Interviewer: The target is a bacterial thiamine-binding protein domain-containing protein: MNCALALQTLPRVESDEEVVRIVDEVIAYIDSTGLEYYVGPFETTVEGDLEQIMEIIKFSQLKAIEAGAPSVSSYIKLVYSPEKHILTTDEKISKYHK

The starting binder is a nanobody, numbered sequentially along its chain: QVQLVESGGGLVQPGGSLRLSCAASGFTFEDYAMTWVRQAPGKGPEWIATIWTDGSTDYADSTKGRFTISRDNAKNTLYLQMTSLKPEDTALYYCARVGKPKYYRDDKEYRGPGTQVTVSS

The predicted pose of the binder on its target:
């Protein structure tokens, strides 16, 4: 693995119920990919190779629109290291969750 | 208990075709989205395709146009029709039930043991 993503998907809809529904559909897509992911209070983190991560970013936008959002905003953090180990989400947080 | 069992893998020449099956039991199959993922030795998992409960499908760019995901809810069976197979398609192919979001690493994984596909001359 050479890439890590933190993604916050913000569908532009009027109700909190619709926000939750649409974000849940995006997370279901991420789960379906089989990549390691963690859902946090503000963002979902995903670990993979660069090409896989870029595909996650693309399809997450498409899923939000397909789920009913007229538009979607996203905050994206990306770490790319082609030759070096990137700390997994578990390695970053394991000492805090015993 | 949830069980998923893949079959249909094997050795095939480049350009060939295979149809994989995934027999599901222990849950209401039609209520869940299902996915195919593959893993080659020394690599992480690679998403192939997902079929949602409404019958809609999503395909990874690497397999779009060559692979077709389908399901038969009456038979509790998921399928993957593969055509134009290439050596880079060699991997362990497994099906999985799309689950609730994972908030911690202790979430249960509902996937089968996989079926080996080998594309070689």
């Amino acid at each position: 693995m050479n890439c890590a993503l933190a993604l916050q998907t913000l569908p532009r809809v009027e109700s909190d119920e619709e926000v939750v529904r649409i974000v849940d559909e995006v997370i279901a897509y991420i789960d379906s990919t089989g990549l390691e992911y963690y859902v946090g209070p503000f963002e979902t983190t995903v670990e993979g190779d660069l090409e896989q991560i870029m595909e996650i970013i693309k399809f997450s936008q498409l899923k939000a629109i397909e789920a009913g959002a007229p538009s979607v905003s996203s905050y994206i953090k990306l770490v790319y290291s082609p030759e070096k180990h990137i700390l997994t989400t578990d390695e970053k947080i394991s000492k805090y969750h015993k | 208990q949830v069980q998923l069992v893949e079959s249909g893998g094997g050795l095939v020449q480049p350009g060939g075709s295979l149809r994989l099956s995934c027999a599901a039991s222990g849950f209401t199959f039609e209520d869940y989205a299902m996915t195919w993922v593959r893993q080659a030795p020394g690599k992480g998992p690679e998403w192939i395709a997902t079929i949602w409960t409404d019958g809609s499908t999503d395909y990874a760019d690497s397999t779009k146009g060559r692979f077709t995901i389908s399901r038969d809810n009456a038979k509790n069976t998921l399928y993957l029709q593969m055509t134009s197979l290439k050596p880079e398609d060699t991997a362990l192919y497994y099906c999985a039930r799309v689950g609730k979001p994972k908030y911690y690493r202790d979430d249960k994984e509902y996937r089968g043991p996989g079926t080996q596909v080998t594309v070689s001359s």

Where do they meet?

Designer: Mostly along target helices. The binder's CDR loops gather around target Ala28 to Ser32, while framework Trp47 lies against target Tyr29, Thr33, Glu55 and Phe59. All structures and binding outcomes here are computed, not measured.

Interviewer: If the starting design acquires V98Y and R105E in the first trial, which way does binding move?

Designer: Sharply downward, most likely. In CDR3, Val98 originally nestles against target Ala28, Asp31 and Ser32, and Arg105 forms salt bridges with target Glu36 and Asp90. The variant has no reliable placement. Tyrosine may crowd the helix or glutamate may repel those acids.

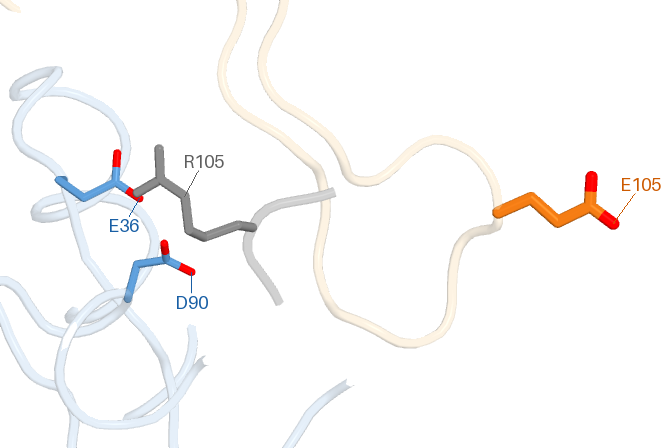
R105E overlaid on the earlier pose, with the old side chain gray, the new one orange, and target Glu36 and Asp90 blue. Dashes in these pictures mark polar contacts in a single prediction; the discussion ignores those that don't recur across predictions.

Interviewer: How would you describe the impact of W52F?

Designer: Strongly negative, by prediction. Trp52 in CDR2 rests on target Ala28, Tyr29 and Lys63. With phenylalanine, no convincing complex emerges, perhaps because the smaller ring cannot span that patch.

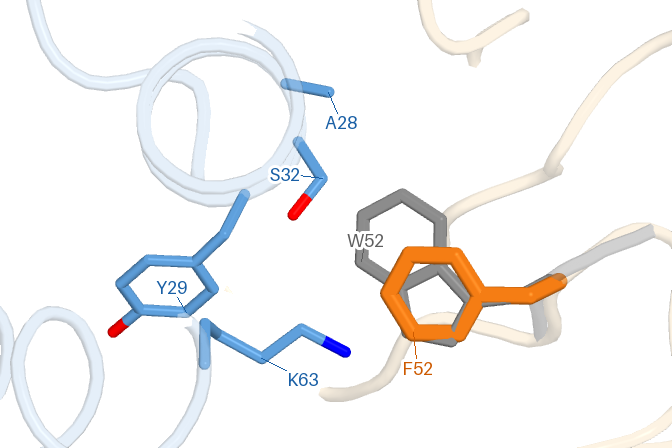
W52F on the earlier pose, beside target Ala28, Tyr29, Ser32 and Lys63.

Interviewer: Say what Y103F does to the interaction.

Designer: Nothing notable; the modelled interaction holds. Tyr103 in CDR3 leans on target Val39, whereas phenylalanine only grazes Val39 and Pro41, and binder Arg105 loses its bridge to target Glu36. The hydroxyl seems dispensable, but the substitution is not kept.

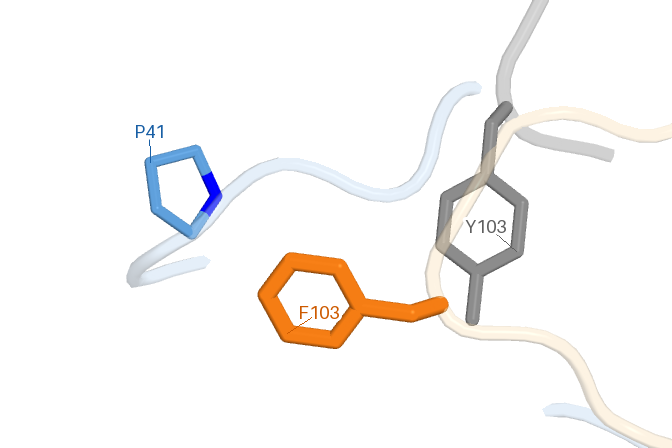
Y103F near target Pro41, with the old binder laid onto the new pose.

Interviewer: Up, down or flat: binding after T35Q?

Designer: Far down, in the prediction. Thr35 in CDR1 sits against target Ser32 and hydrogen-bonds to its backbone. Glutamine leaves the docking uncertain and is probably too long for that space.

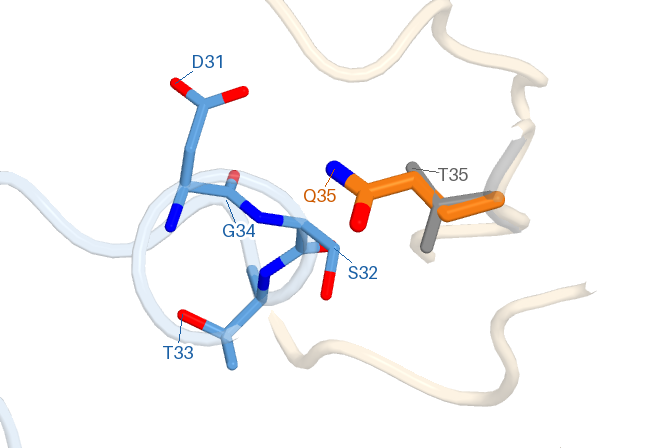
T35Q on the earlier pose, with target Asp31, Ser32, Thr33 and Gly34.

Interviewer: Does W52Y reduce affinity?

Designer: Yes, predicted affinity falls steeply. Tryptophan's contacts with target Ala28, Tyr29 and Lys63 give way to an unsettled complex. Adding a hydroxyl to a single ring apparently cannot replace the broad indole.

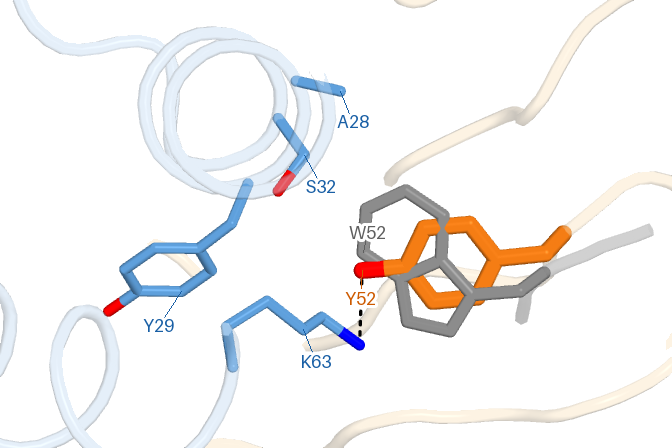
W52Y with target Ala28, Tyr29, Ser32 and Lys63.

Interviewer: Is the variant with R97S and Y104F worse than the best design so far?

Designer: Yes, it is predicted to be much worse. Beforehand, CDR3's Arg97 and Tyr104 only brush target Asp31 and Tyr38, respectively; afterwards, no placement is trustworthy. Such faint contacts do not explain the loss, though either residue might support the loop's shape.

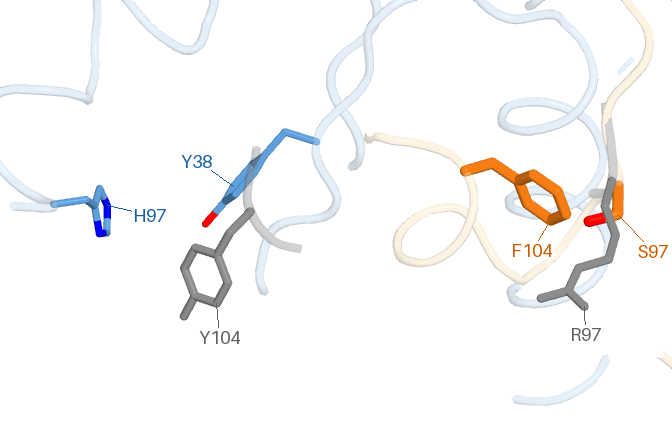
R97S and Y104F on the earlier pose, with target Tyr38 and His97.

Interviewer: Suppose the design acquires K102G. Where does binding go?

Designer: Upward, the prediction says. Lys102 in CDR3 hardly reaches target Val39, whereas glycine makes a backbone hydrogen bond to target Asp24. Its flexibility may let the loop settle against the helix. Binder Arg105 loses its bridge to target Glu36, but K102G is carried forward.

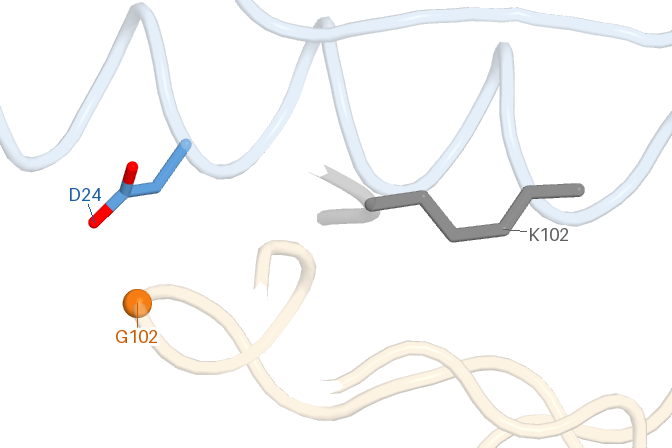
K102G near target Asp24, with the old binder laid onto the new pose.

Interviewer: What impact does the binder substitution D31F have?

Designer: A very negative one is expected. The binder's own Asp31, in CDR1, has no lasting target contact, yet phenylalanine there leaves no dependable complex. The contacts offer no explanation.

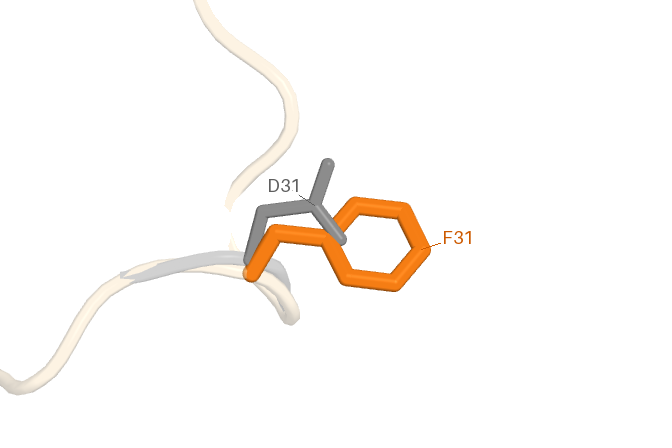
D31F on the earlier pose, with no target residue close enough to draw.

Interviewer: Tell me what T35A and G99N do together.

Designer: They tighten the predicted interaction, and both are kept. Binder Ala35 still touches target Ser32, without threonine's hydrogen bond. In CDR3, Asn99 retains glycine's backbone bond to target Asp31 and adds packing there, while binder Val98 loses that contact. Neither substitution can be credited alone.

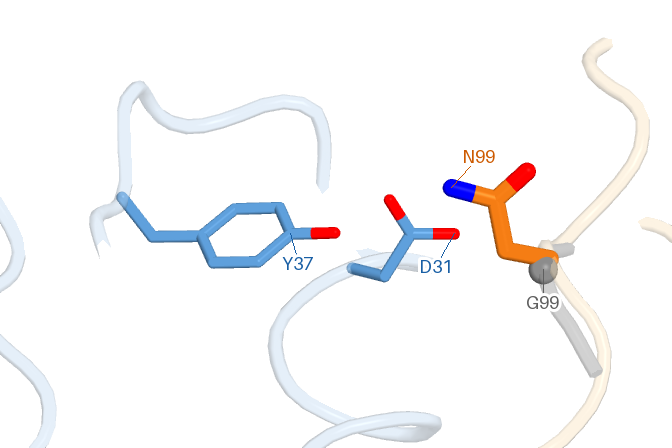
G99N with target Asp31 and Tyr37.

Interviewer: Up, down or flat after Y59G with N99E?

Designer: Well down, as modelled. Binder position 59, in CDR2, skims target Phe59 either way, Glu99 keeps asparagine's contacts with target Asp31, and binder Pro101 gains packing against target Ile27. The contacts therefore don't account for the drop. Glutamate may repel target Asp31, or glycine may destabilize CDR2.

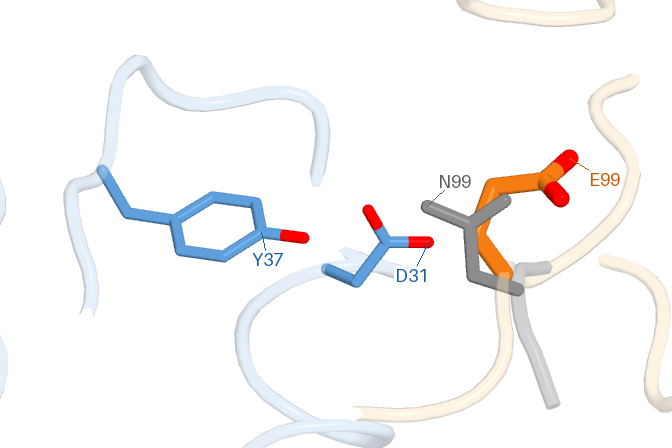
N99E with target Asp31 and Tyr37.

Interviewer: Does W52T lower affinity?

Designer: Yes, computed affinity drops greatly. A small threonine presumably leaves bare the patch that tryptophan covers on target Ala28, Tyr29 and Lys63, and the binder finds no clear position.

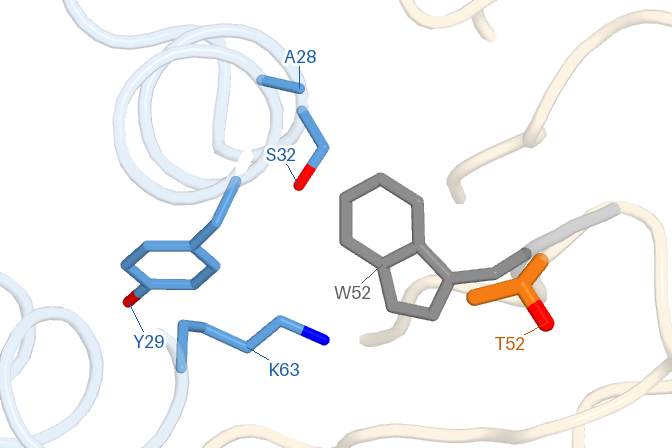
W52T on the earlier pose, with target Ala28, Tyr29, Ser32 and Lys63.

Interviewer: Is the T50S variant worse than the best design so far?

Designer: Yes, its predicted binding is weaker. Thr50 in CDR2 both hydrogen-bonds to target Ser32 and presses against it. Serine keeps only the bond, which suggests the methyl group matters, even though binder Val98 regains contact with target Asp31.

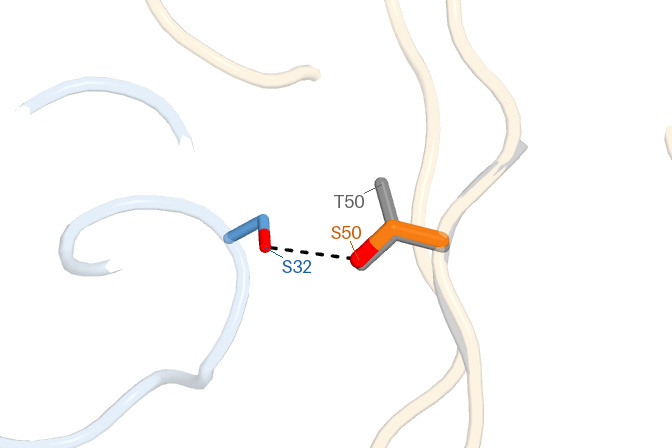
T50S with target Ser32.

Interviewer: If a trial combines W52H and R105I, which way does binding move?

Designer: Steeply downward, by prediction. Binder Trp52 covers target Ala28, Tyr29 and Lys63, while Arg105 by now has no stable partner. The variant cannot be placed with confidence. The other Trp52 replacements make histidine the likelier cause, but this trial does not isolate it.

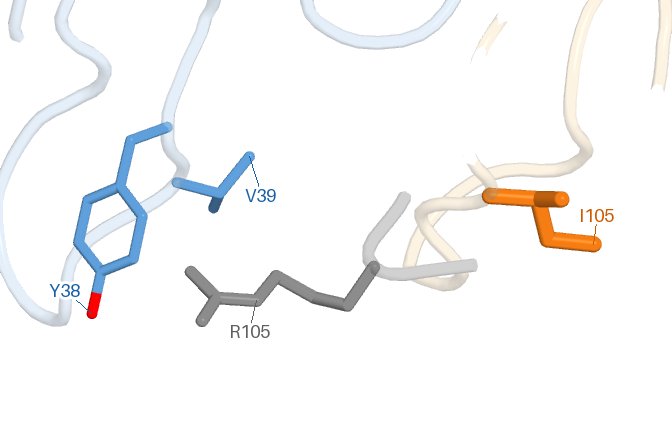
R105I on the earlier pose, with target Tyr38 and Val39.

Interviewer: How would you describe the effect of T50H?

Designer: Heavily negative, as computed. Threonine's close fit to target Ser32 gives way to an uncertain complex. A ring is probably too bulky where serine seems too small.

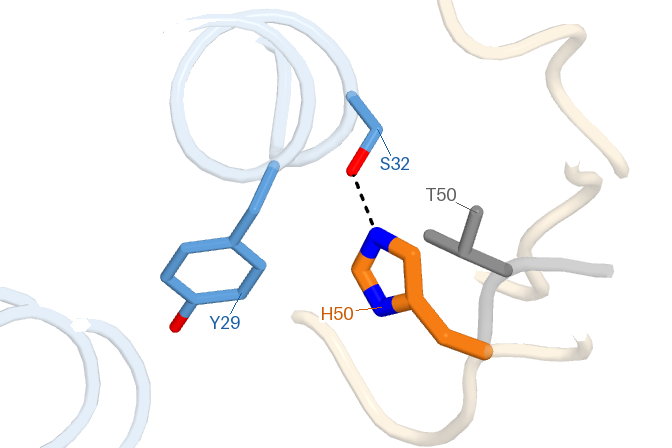
T50H with target Tyr29 and Ser32.

Interviewer: Say what P101Y does to the interaction.

Designer: It greatly loosens the modelled interaction. Pro101 in CDR3 now rests against target Asp24, and tyrosine yields no credible arrangement. The loop may need proline's rigidity or lack room for a large ring.

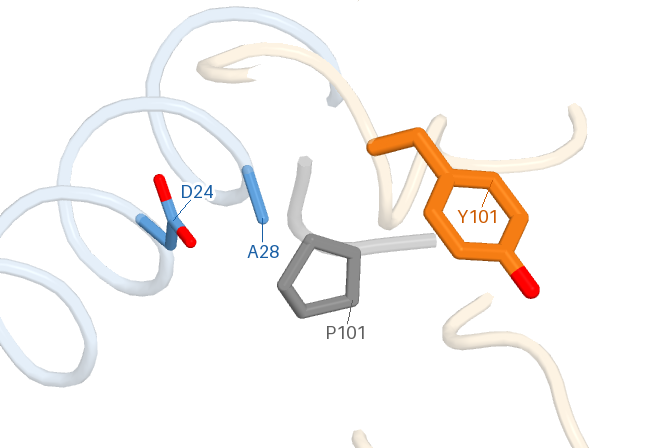
P101Y with target Asp24 and Ala28.

Interviewer: Up, down or flat after D58M?

Designer: Up, in the prediction, so it is kept. Asp58 in CDR2 forms a salt bridge with target Lys63 but sits near the like-charged Glu66. Methionine instead lies against target Tyr29, Phe59 and Lys63, plausibly filling a hydrophobic patch while removing repulsion. Binder Val98 regains target Asp31, Trp52 loses target Ala28, and Asp61 loses both its backbone bond and its like-charge approach to target Glu55.

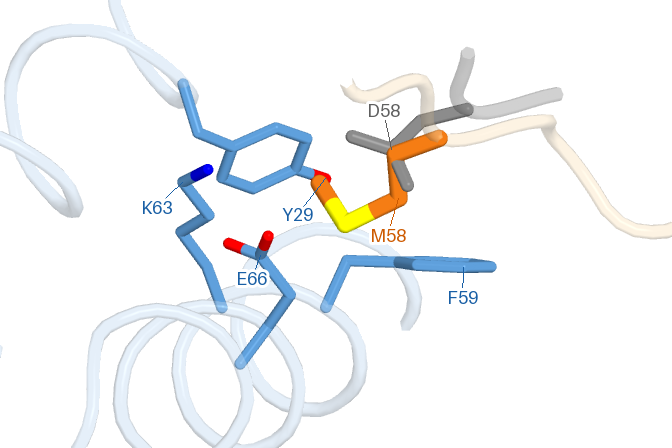
D58M with target Tyr29, Phe59, Lys63 and Glu66.

Interviewer: Which design is best overall?

Designer: The one carrying T35A, D58M, G99N and K102G. It has a confidently modelled interface and is predicted to bind far better than the start: QVQLVESGGGLVQPGGSLRLSCAASGFTFEDYAMAWVRQAPGKGPEWIATIWTDGSTMYADSTKGRFTISRDNAKNTLYLQMTSLKPEDTALYYCARVNKPGYYRDDKEYRGPGTQVTVSS

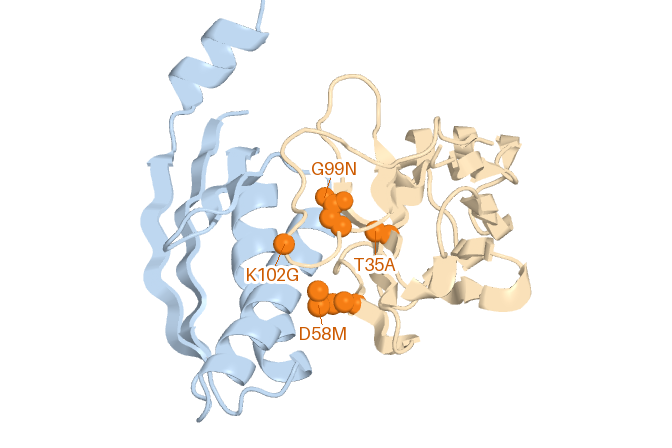
The final complex, with the target pale blue, the binder pale orange and side chains that differ from the start as orange spheres.

Interviewer: What does this target want from a binder?

Designer: The predictions favor broad hydrophobic cover over target Tyr29, Phe59 and Lys63, supplied by binder Trp47, Trp52 and Met58. Around target Ser32 they favor compact side chains: the binder's Ala35, Thr50 and Val98. In CDR3 they favor Pro101 and Gly102 near target Asp24, and accommodate neutral Asn99 against target Asp31, though its benefit is seen only alongside Ala35.

They disfavor smaller replacements for binder Trp52, extra bulk at 35, 50 or 101, trimming Thr50 to serine, and phenylalanine at binder position 31. Tyrosine at 98 and glutamate at 99 are suspect, on paired evidence only. Salt bridges appear negotiable: binder Asp61 keeps one with target Lys58, but those to target Glu36 and Lys63 disappear as predicted binding improves.